User: What is the starting design, and how does it sit on its target?

The target, an RNA-binding protein from Sphingomonadales (possibly one domain): MRVDKFLWFTRLTKTRAMAQAVAAGGHMRIDGRVIDRAHINVAPGNVLSFPLHDRVRVIRIEALPVRRGPAPEARACYSDLSPPPVDGGLAGT

The binder, a nanobody numbered sequentially rather than by an antibody scheme: QVQLQESGGGLVAAGGSLRLSCAASGNTDPLFLMGWYRQAPGKERELVASIIYDFSPIYADSVKGRFTISRDNAKNTVYLAMASLKPEDTAVYYCAAARVKDVTSNYLSVSAMDYWGQGTQVTVSS

Predicted structure:
């Protein structure tokens, strides 16, 4: 599945254009490898690391979505491993 | 195998500054996380600062505003600039790193680190 489509379908981005920009912007890593193309394929078990809205996002793909479905369906497709928002101290340490 | 080597520790007066460096060698495919932990005598090892790749850093509350972590991915090196040092900063400072495939929700915990340096002593005199 294309990584830009994954970001869009899982609601990690609000728009398709943002999904394409995040995937192609040269700052996303898939399993540590920097990518610069929105059509790179992803699969369950891949870890995506990328900046979005001044935050670091770290997610593990659990399943590939078949559509941009409701939020609960989208959230089931990944585990959110992102660090906490800036306002707090260290979470989970 | 990855080896981590710290440098830059020493004795400094309160209010002073130090800069720690940690170089990674061996199989240094991009490390997901590099960070600094410290252990004072009789205390548990605790997180000081951490950085995922070249993204925004994370700091312990006790060092926020005084310490700055930075990372040079081309040299596989992480730095800790320590300013406004206090006697309570006295500890052995350890460099640590983790690989992306070992990341969990507890990835900042001591038990989540894949690699550790030997440590460098920082002593802050009053």
């Amino acid at each position: 599945m294309r990584v830009d489509k994954f970001l869009w379908f899982t609601r990690l981005t609000k728009t398709r254009a943002m999904a394409q920009a995040v995937a192609a912007g040269g700052h996303m890593r898939i399993d540590g490898r920097v990518i610069d193309r929105a059509h790179i394929n992803v699969a369950p078990g891949n870890v995506l690391s990328f900046p979005l809205h001044d935050r670091v996002r770290v997610i593990r793909i659990e399943a590939l979505p078949v559509r941009r479905g409701p939020a609960p369906e989208a959230r089931a497709c990944y585990s959110d491993l992102s660090p906490p928002p800036v306002d707090g101290g260290l979470a989970g340490t | 195998q990855v080896q981590l080597q710290e440098s830059g520790g020493g004795l400094v007066a309160a209010g002073g500054s130090l800069r720690l460096s940690c170089a990674a060698s061996g199989n240094t495919d991009p490390l997901f996380l590099m960070g600094w932990y410290r252990q004072a005598p009789g205390k548990e090892r605790e997180l000081v600062a951490s950085i995922i790749y070249d993204f925004s850093p994370i700091y312990a509350d006790s060092v926020k505003g005084r310490f700055t972590i930075s990372r040079d991915n081309a040299k596989n090196t992480v730095y800790l600039a320590m300013a406004s040092l206090k006697p309570e900063d006295t500890a052995v400072y350890y460099c640590a790193a983790a690989r992306v495939k070992d990341v969990t929700s507890n990835y900042l915990s001591v038990s989540a680190m894949d690699y550790w340096g030997q440590g460098t002593q920082v002593t802050v005199s009053s």

Model: All structures and binding changes here are computed, not measured. CDR1 and CDR2 cover the target's strands and a neighbouring loop: binder F32 meets target V58, Y53 meets R29, G32 and S49, and F55 meets S49, F50, P51 and V56. Binder I52, I58 and Y107 gather at target P83. In CDR3, V100 touches target D31 and V47, while V103 touches V47 and L81 and makes a backbone hydrogen bond to R60.

User: The first candidate is Y59V+L108F, at two binder positions without steady target contact. What happens?

Model: It is predicted to improve binding and becomes the baseline. F108 reaches target P83 and L90, binder Y107 leaves P83, and V59 stays out of contact. An aromatic ring plausibly suits this nonpolar patch, though neither change is tested alone.

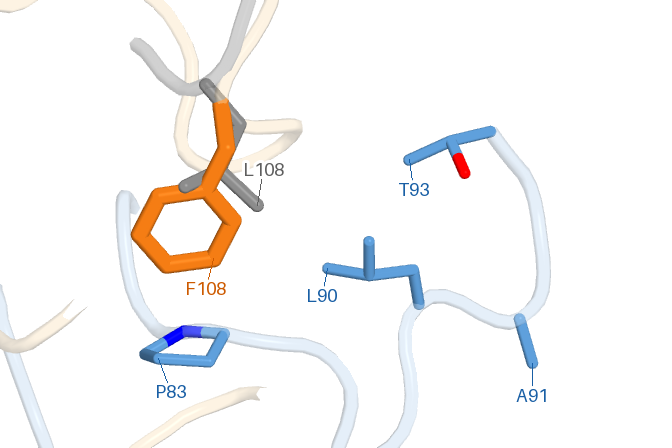
L108F near target P83 and L90, with old side chains gray, new ones orange and target residues blue. The close-ups each come from a single predicted structure, whose polar contacts are dashed; the text goes by what most predictions agree on, which may be fewer bonds.

User: What about P57K+I58V? P57 has no steady contact, while I58 now rests against target P83 and L90.

Model: This scores far below the baseline, with no reliable pose. Valine may be too short for the patch, or losing proline may loosen CDR2.

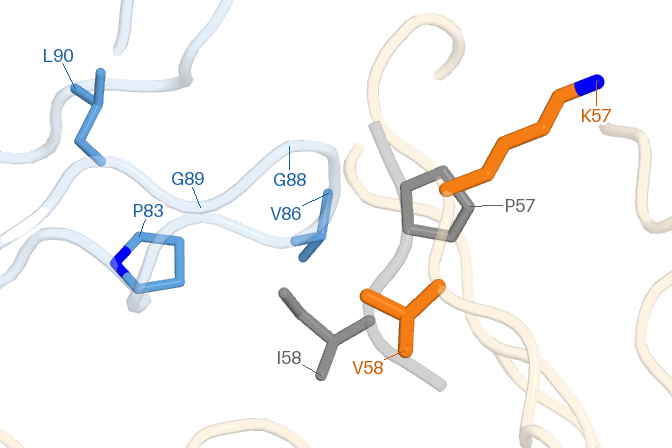
P57K+I58V near target P83, V86 and L90.

User: And I58L+T104W? Besides I58's contacts, T104 grazes target L81.

Model: The pair is predicted to impair binding severely, and its placement is uncertain. Leucine keeps isoleucine's size but branches differently, so shape may matter; the bulky tryptophan could equally be responsible.

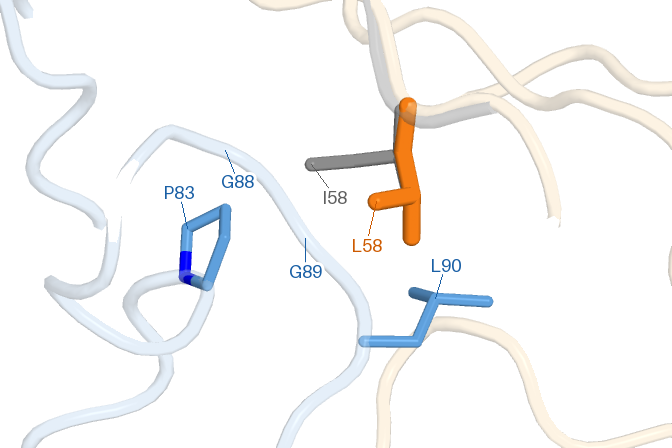
I58L, overlaid on the baseline pose, near target P83 and L90.

User: In S56D+N106S, S56 brushes target V56 and N106 has no steady partner. How does it fare?

Model: It scores far lower. Neither new residue holds a contact, although binder I58 gains target V86 and Y107 regains P83. These contacts do not explain the drop.

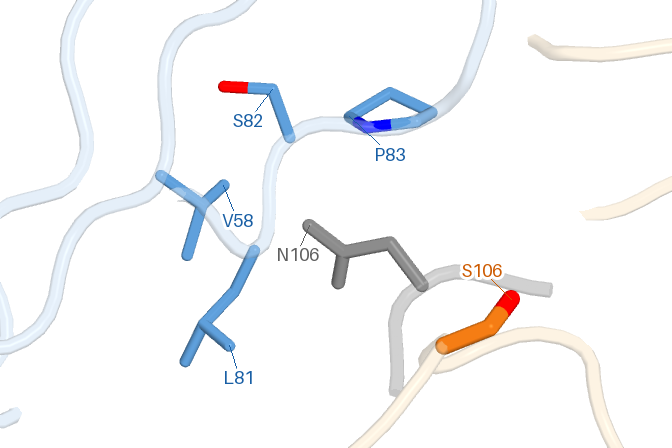
N106S near target L81, S82 and P83.

User: F55P+N106S repeats that serine and replaces the ring lying across target S49, F50, P51 and V56. What follows?

Model: A large loss of binding is predicted, with no dependable pose. Proline probably cannot cover that broad strand surface, but N106S appears in both low-scoring pairs and may contribute.

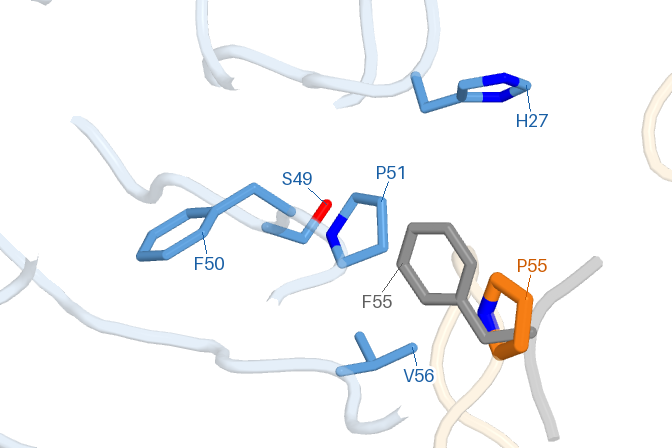
F55P near target S49, F50, P51 and V56.

User: Consider P30Q+N106Y+F108M. P30 lightly touches target R29 and G32, N106 is free, and F108 contacts P83 and L90.

Model: It falls far below the baseline and cannot be placed confidently. Glutamine could relax a CDR1 shape held by proline, but the three changes cannot be separated.

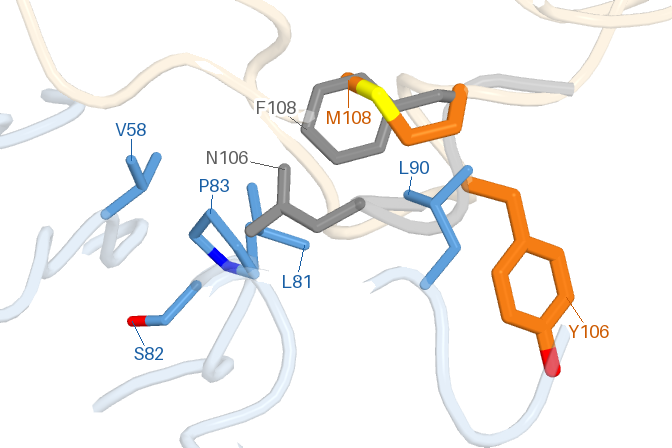
N106Y+F108M, overlaid on the baseline pose, near target L81, P83 and L90.

User: How about F32H+Y107F? F32 sits on target V58, and Y107 currently lacks steady contact.

Model: Binding is predicted to be greatly impaired, and the pose is unresolved. Histidine is more polar than phenylalanine and may suit the valine less well, though the lost tyrosine hydroxyl might also matter.

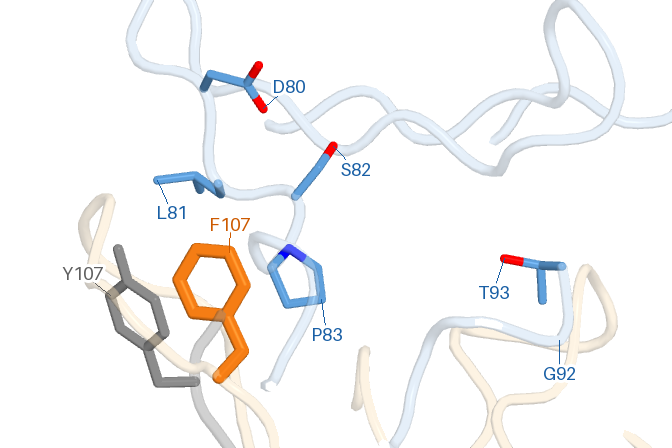
Y107F near target L81, S82 and P83.

User: P30R+Y107P+F108Y alters the light touch on target R29 and G32, the free Y107, and the ring on P83 and L90. The result?

Model: It scores far worse, without a trustworthy pose. Arginine brings positive charge near target R29, and proline restricts the CDR3 backbone; either could be costly.

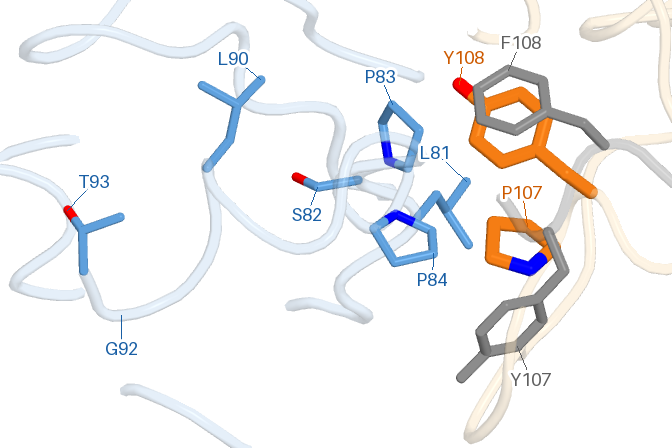
Y107P+F108Y near target L81, P83 and L90.

User: What does Y53G+N106G+F108G do? Y53 covers target R29, G32 and S49, N106 is free, and F108 covers P83 and L90.

Model: It is predicted to impair binding sharply, and no clear pose emerges. Glycines remove two contacting rings and add flexibility, probably sacrificing both packing and loop shape.

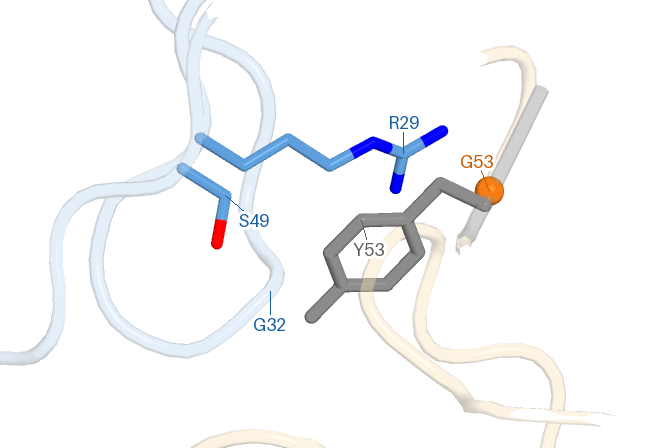
Y53G, overlaid on the baseline pose, near target R29, G32 and S49.

User: And F32S+P57E, replacing the ring on target V58 and a proline without steady contact?

Model: The score lands far below the baseline, with placement again uncertain. Small, polar serine would cover the valine poorly, although this is also another candidate lacking P57.

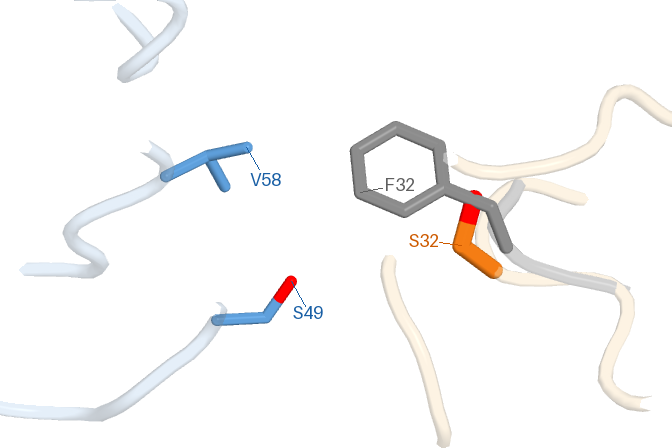
F32S, overlaid on the baseline pose, near target S49 and V58.

User: Y53L+I58N+V103A changes the residues on target R29, G32 and S49, on P83 and L90, and on L81, respectively. How does it compare?

Model: It scores much lower and has no credible pose. Losing a flat ring, adding a polar amide and shortening a valine may each erode nonpolar packing.

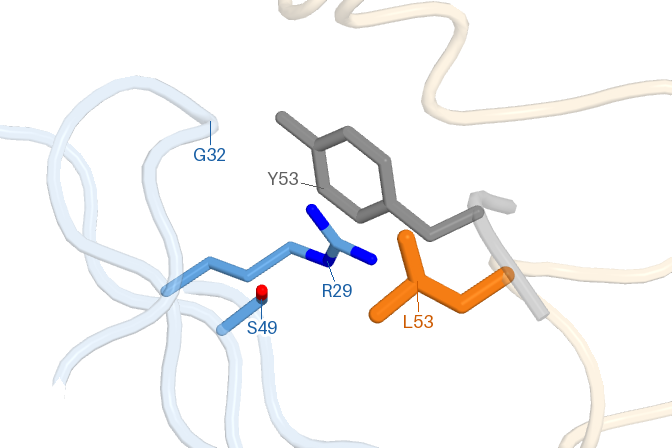
Y53L near target R29, G32 and S49.

User: What about V103I+S105P+Y107G? V103 contacts target L81, S105 skims it, and Y107 is free.

Model: This is predicted to impair binding heavily, leaving the pose in doubt. Three nearby changes could reshape CDR3, but no single one can be blamed.

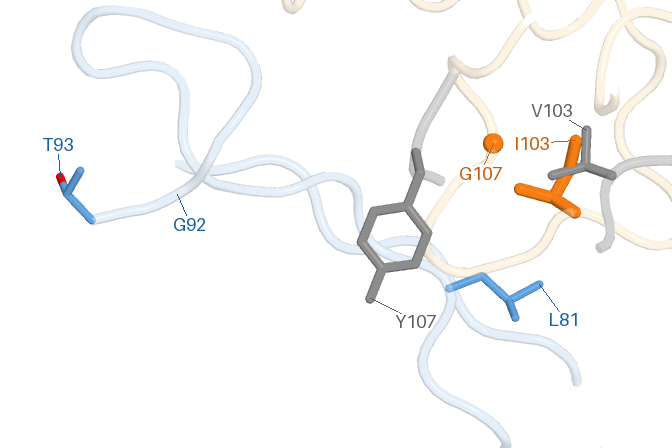
V103I+Y107G near target L81, G92 and T93.

User: N106D+F108M changes the free asparagine and the ring on target P83 and L90. Where does it land?

Model: It scores about level with the baseline, which stays. D106 has no steady partner, and M108 keeps target P83 but not L90. A flexible nonpolar chain apparently suffices here, suggesting that the drop with P30Q+N106Y+F108M involved the other changes.

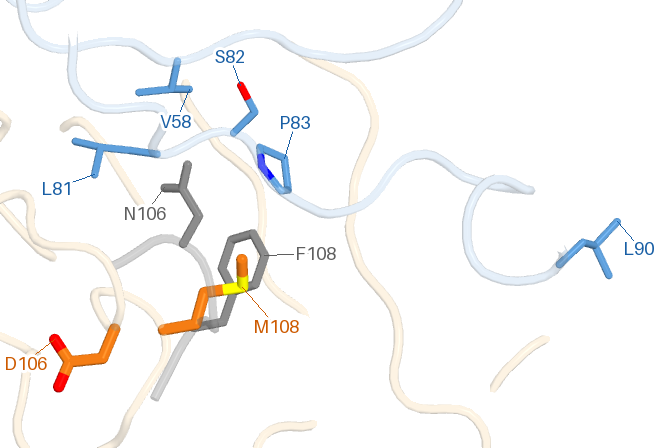
N106D+F108M near target L81, P83 and L90.

User: Take F32Y+Y53E+N106L, with F32 on target V58, Y53 on R29, G32 and S49, and N106 free.

Model: It scores far beneath the baseline, and the complex is poorly defined. Glutamate might pair with target R29, but likely cannot replace a ring's flat surface. The accompanying changes keep that tentative.

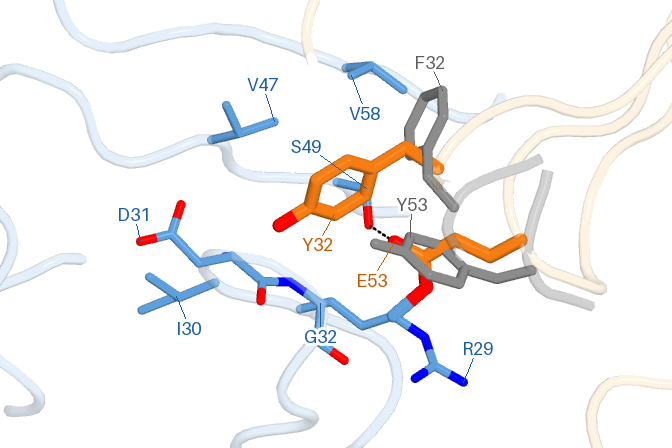
F32Y+Y53E near target R29, G32, S49 and V58.

User: In V59Y+A98I+S105P, V59 and A98 lack steady contacts, and S105 only skims target L81. What is predicted?

Model: It is predicted to improve binding and becomes the baseline, restoring the original Y59. P105 now nestles against target L81, while Y59 and I98 have no steady contact. Proline may add nonpolar surface and steady the loop. It also appeared in the low-scoring V103I+S105P+Y107G, so any benefit seems to depend on context.

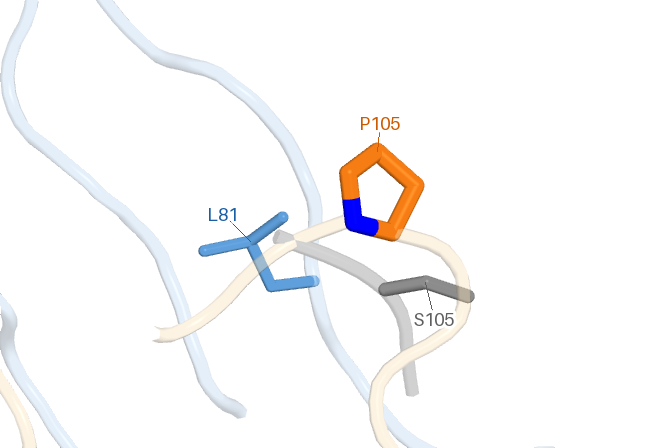
S105P beside target L81.

User: How does F32Y+I58V fare? F32 touches target V58, and binder I58 now touches target L90.

Model: It scores far below the new baseline. The pose shifts: Y32 still meets target V58, but the binder's V58 has no steady contact. Binder D29 loses the baseline's salt bridge to target R33, and Y53 and F55 both leave target S49. An added hydroxyl or a shortened side chain may be enough to disturb the seating.

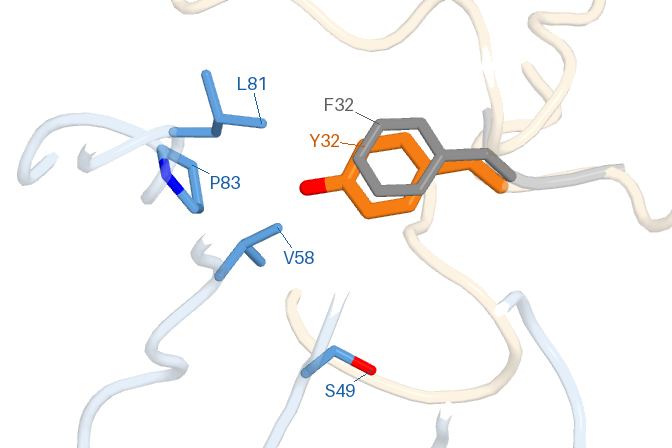
F32Y near target S49 and V58.

User: And Y53L+D54R+F108Y? Y53 lies on target R29, G32 and S49, D54 grazes R29, and F108 rests on P83.

Model: The combination is predicted to impair binding greatly and yields no reliable pose. Reversing the charge beside target R29 may cause repulsion, compounded by losing the ring at 53.

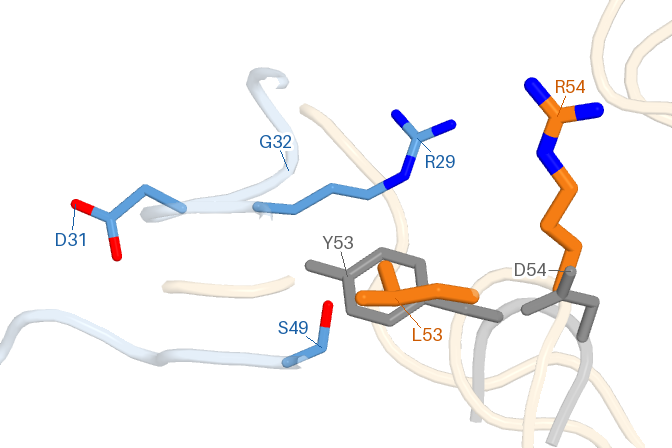
Y53L+D54R near target R29, D31, G32 and S49.

User: Which design is best overall?

Model: The baseline carrying A98I+S105P+L108F scores far above the start, with moderate confidence in its predicted interface.

Its sequence: QVQLQESGGGLVAAGGSLRLSCAASGNTDPLFLMGWYRQAPGKERELVASIIYDFSPIYADSVKGRFTISRDNAKNTVYLAMASLKPEDTAVYYCAAIRVKDVTPNYFSVSAMDYWGQGTQVTVSS

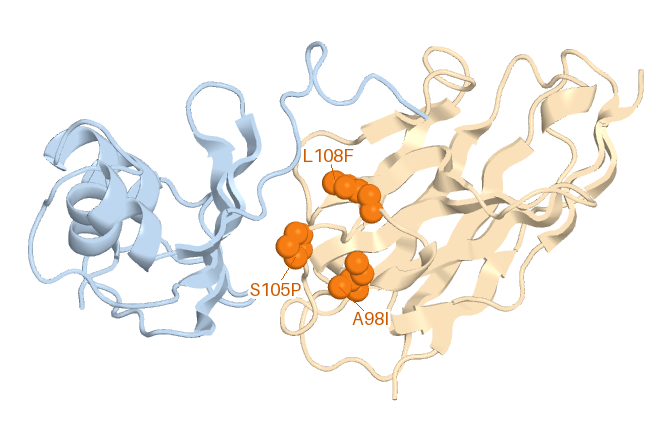
The final complex, with the target pale blue, the binder pale orange and side chains differing from the start as orange spheres.

User: What does this target want from a binder?

Model: The predictions favor aromatic rings over its strands and adjoining loop: binder F32 on target V58, Y53 on R29, G32 and S49, and F55 on S49, F50, P51 and V56. They favor nonpolar cover elsewhere, with binder V100 at target V47, V103 and P105 at L81, I52 and F108 at P83, and I58 at L90. Methionine also appears tolerated at 108.

Polar links complete the modelled interface: binder D29 pairs with target R33, V103's backbone hydrogen-bonds to R60, and Y107 both contacts L81 and hydrogen-bonds to its backbone.

The predictions disfavor replacing binder F32, Y53, F55 or I58, even conservatively where tried, removing P30 or P57, and adding positive charge near target R29. Every candidate combines changes, so these preferences remain inferences for any single position.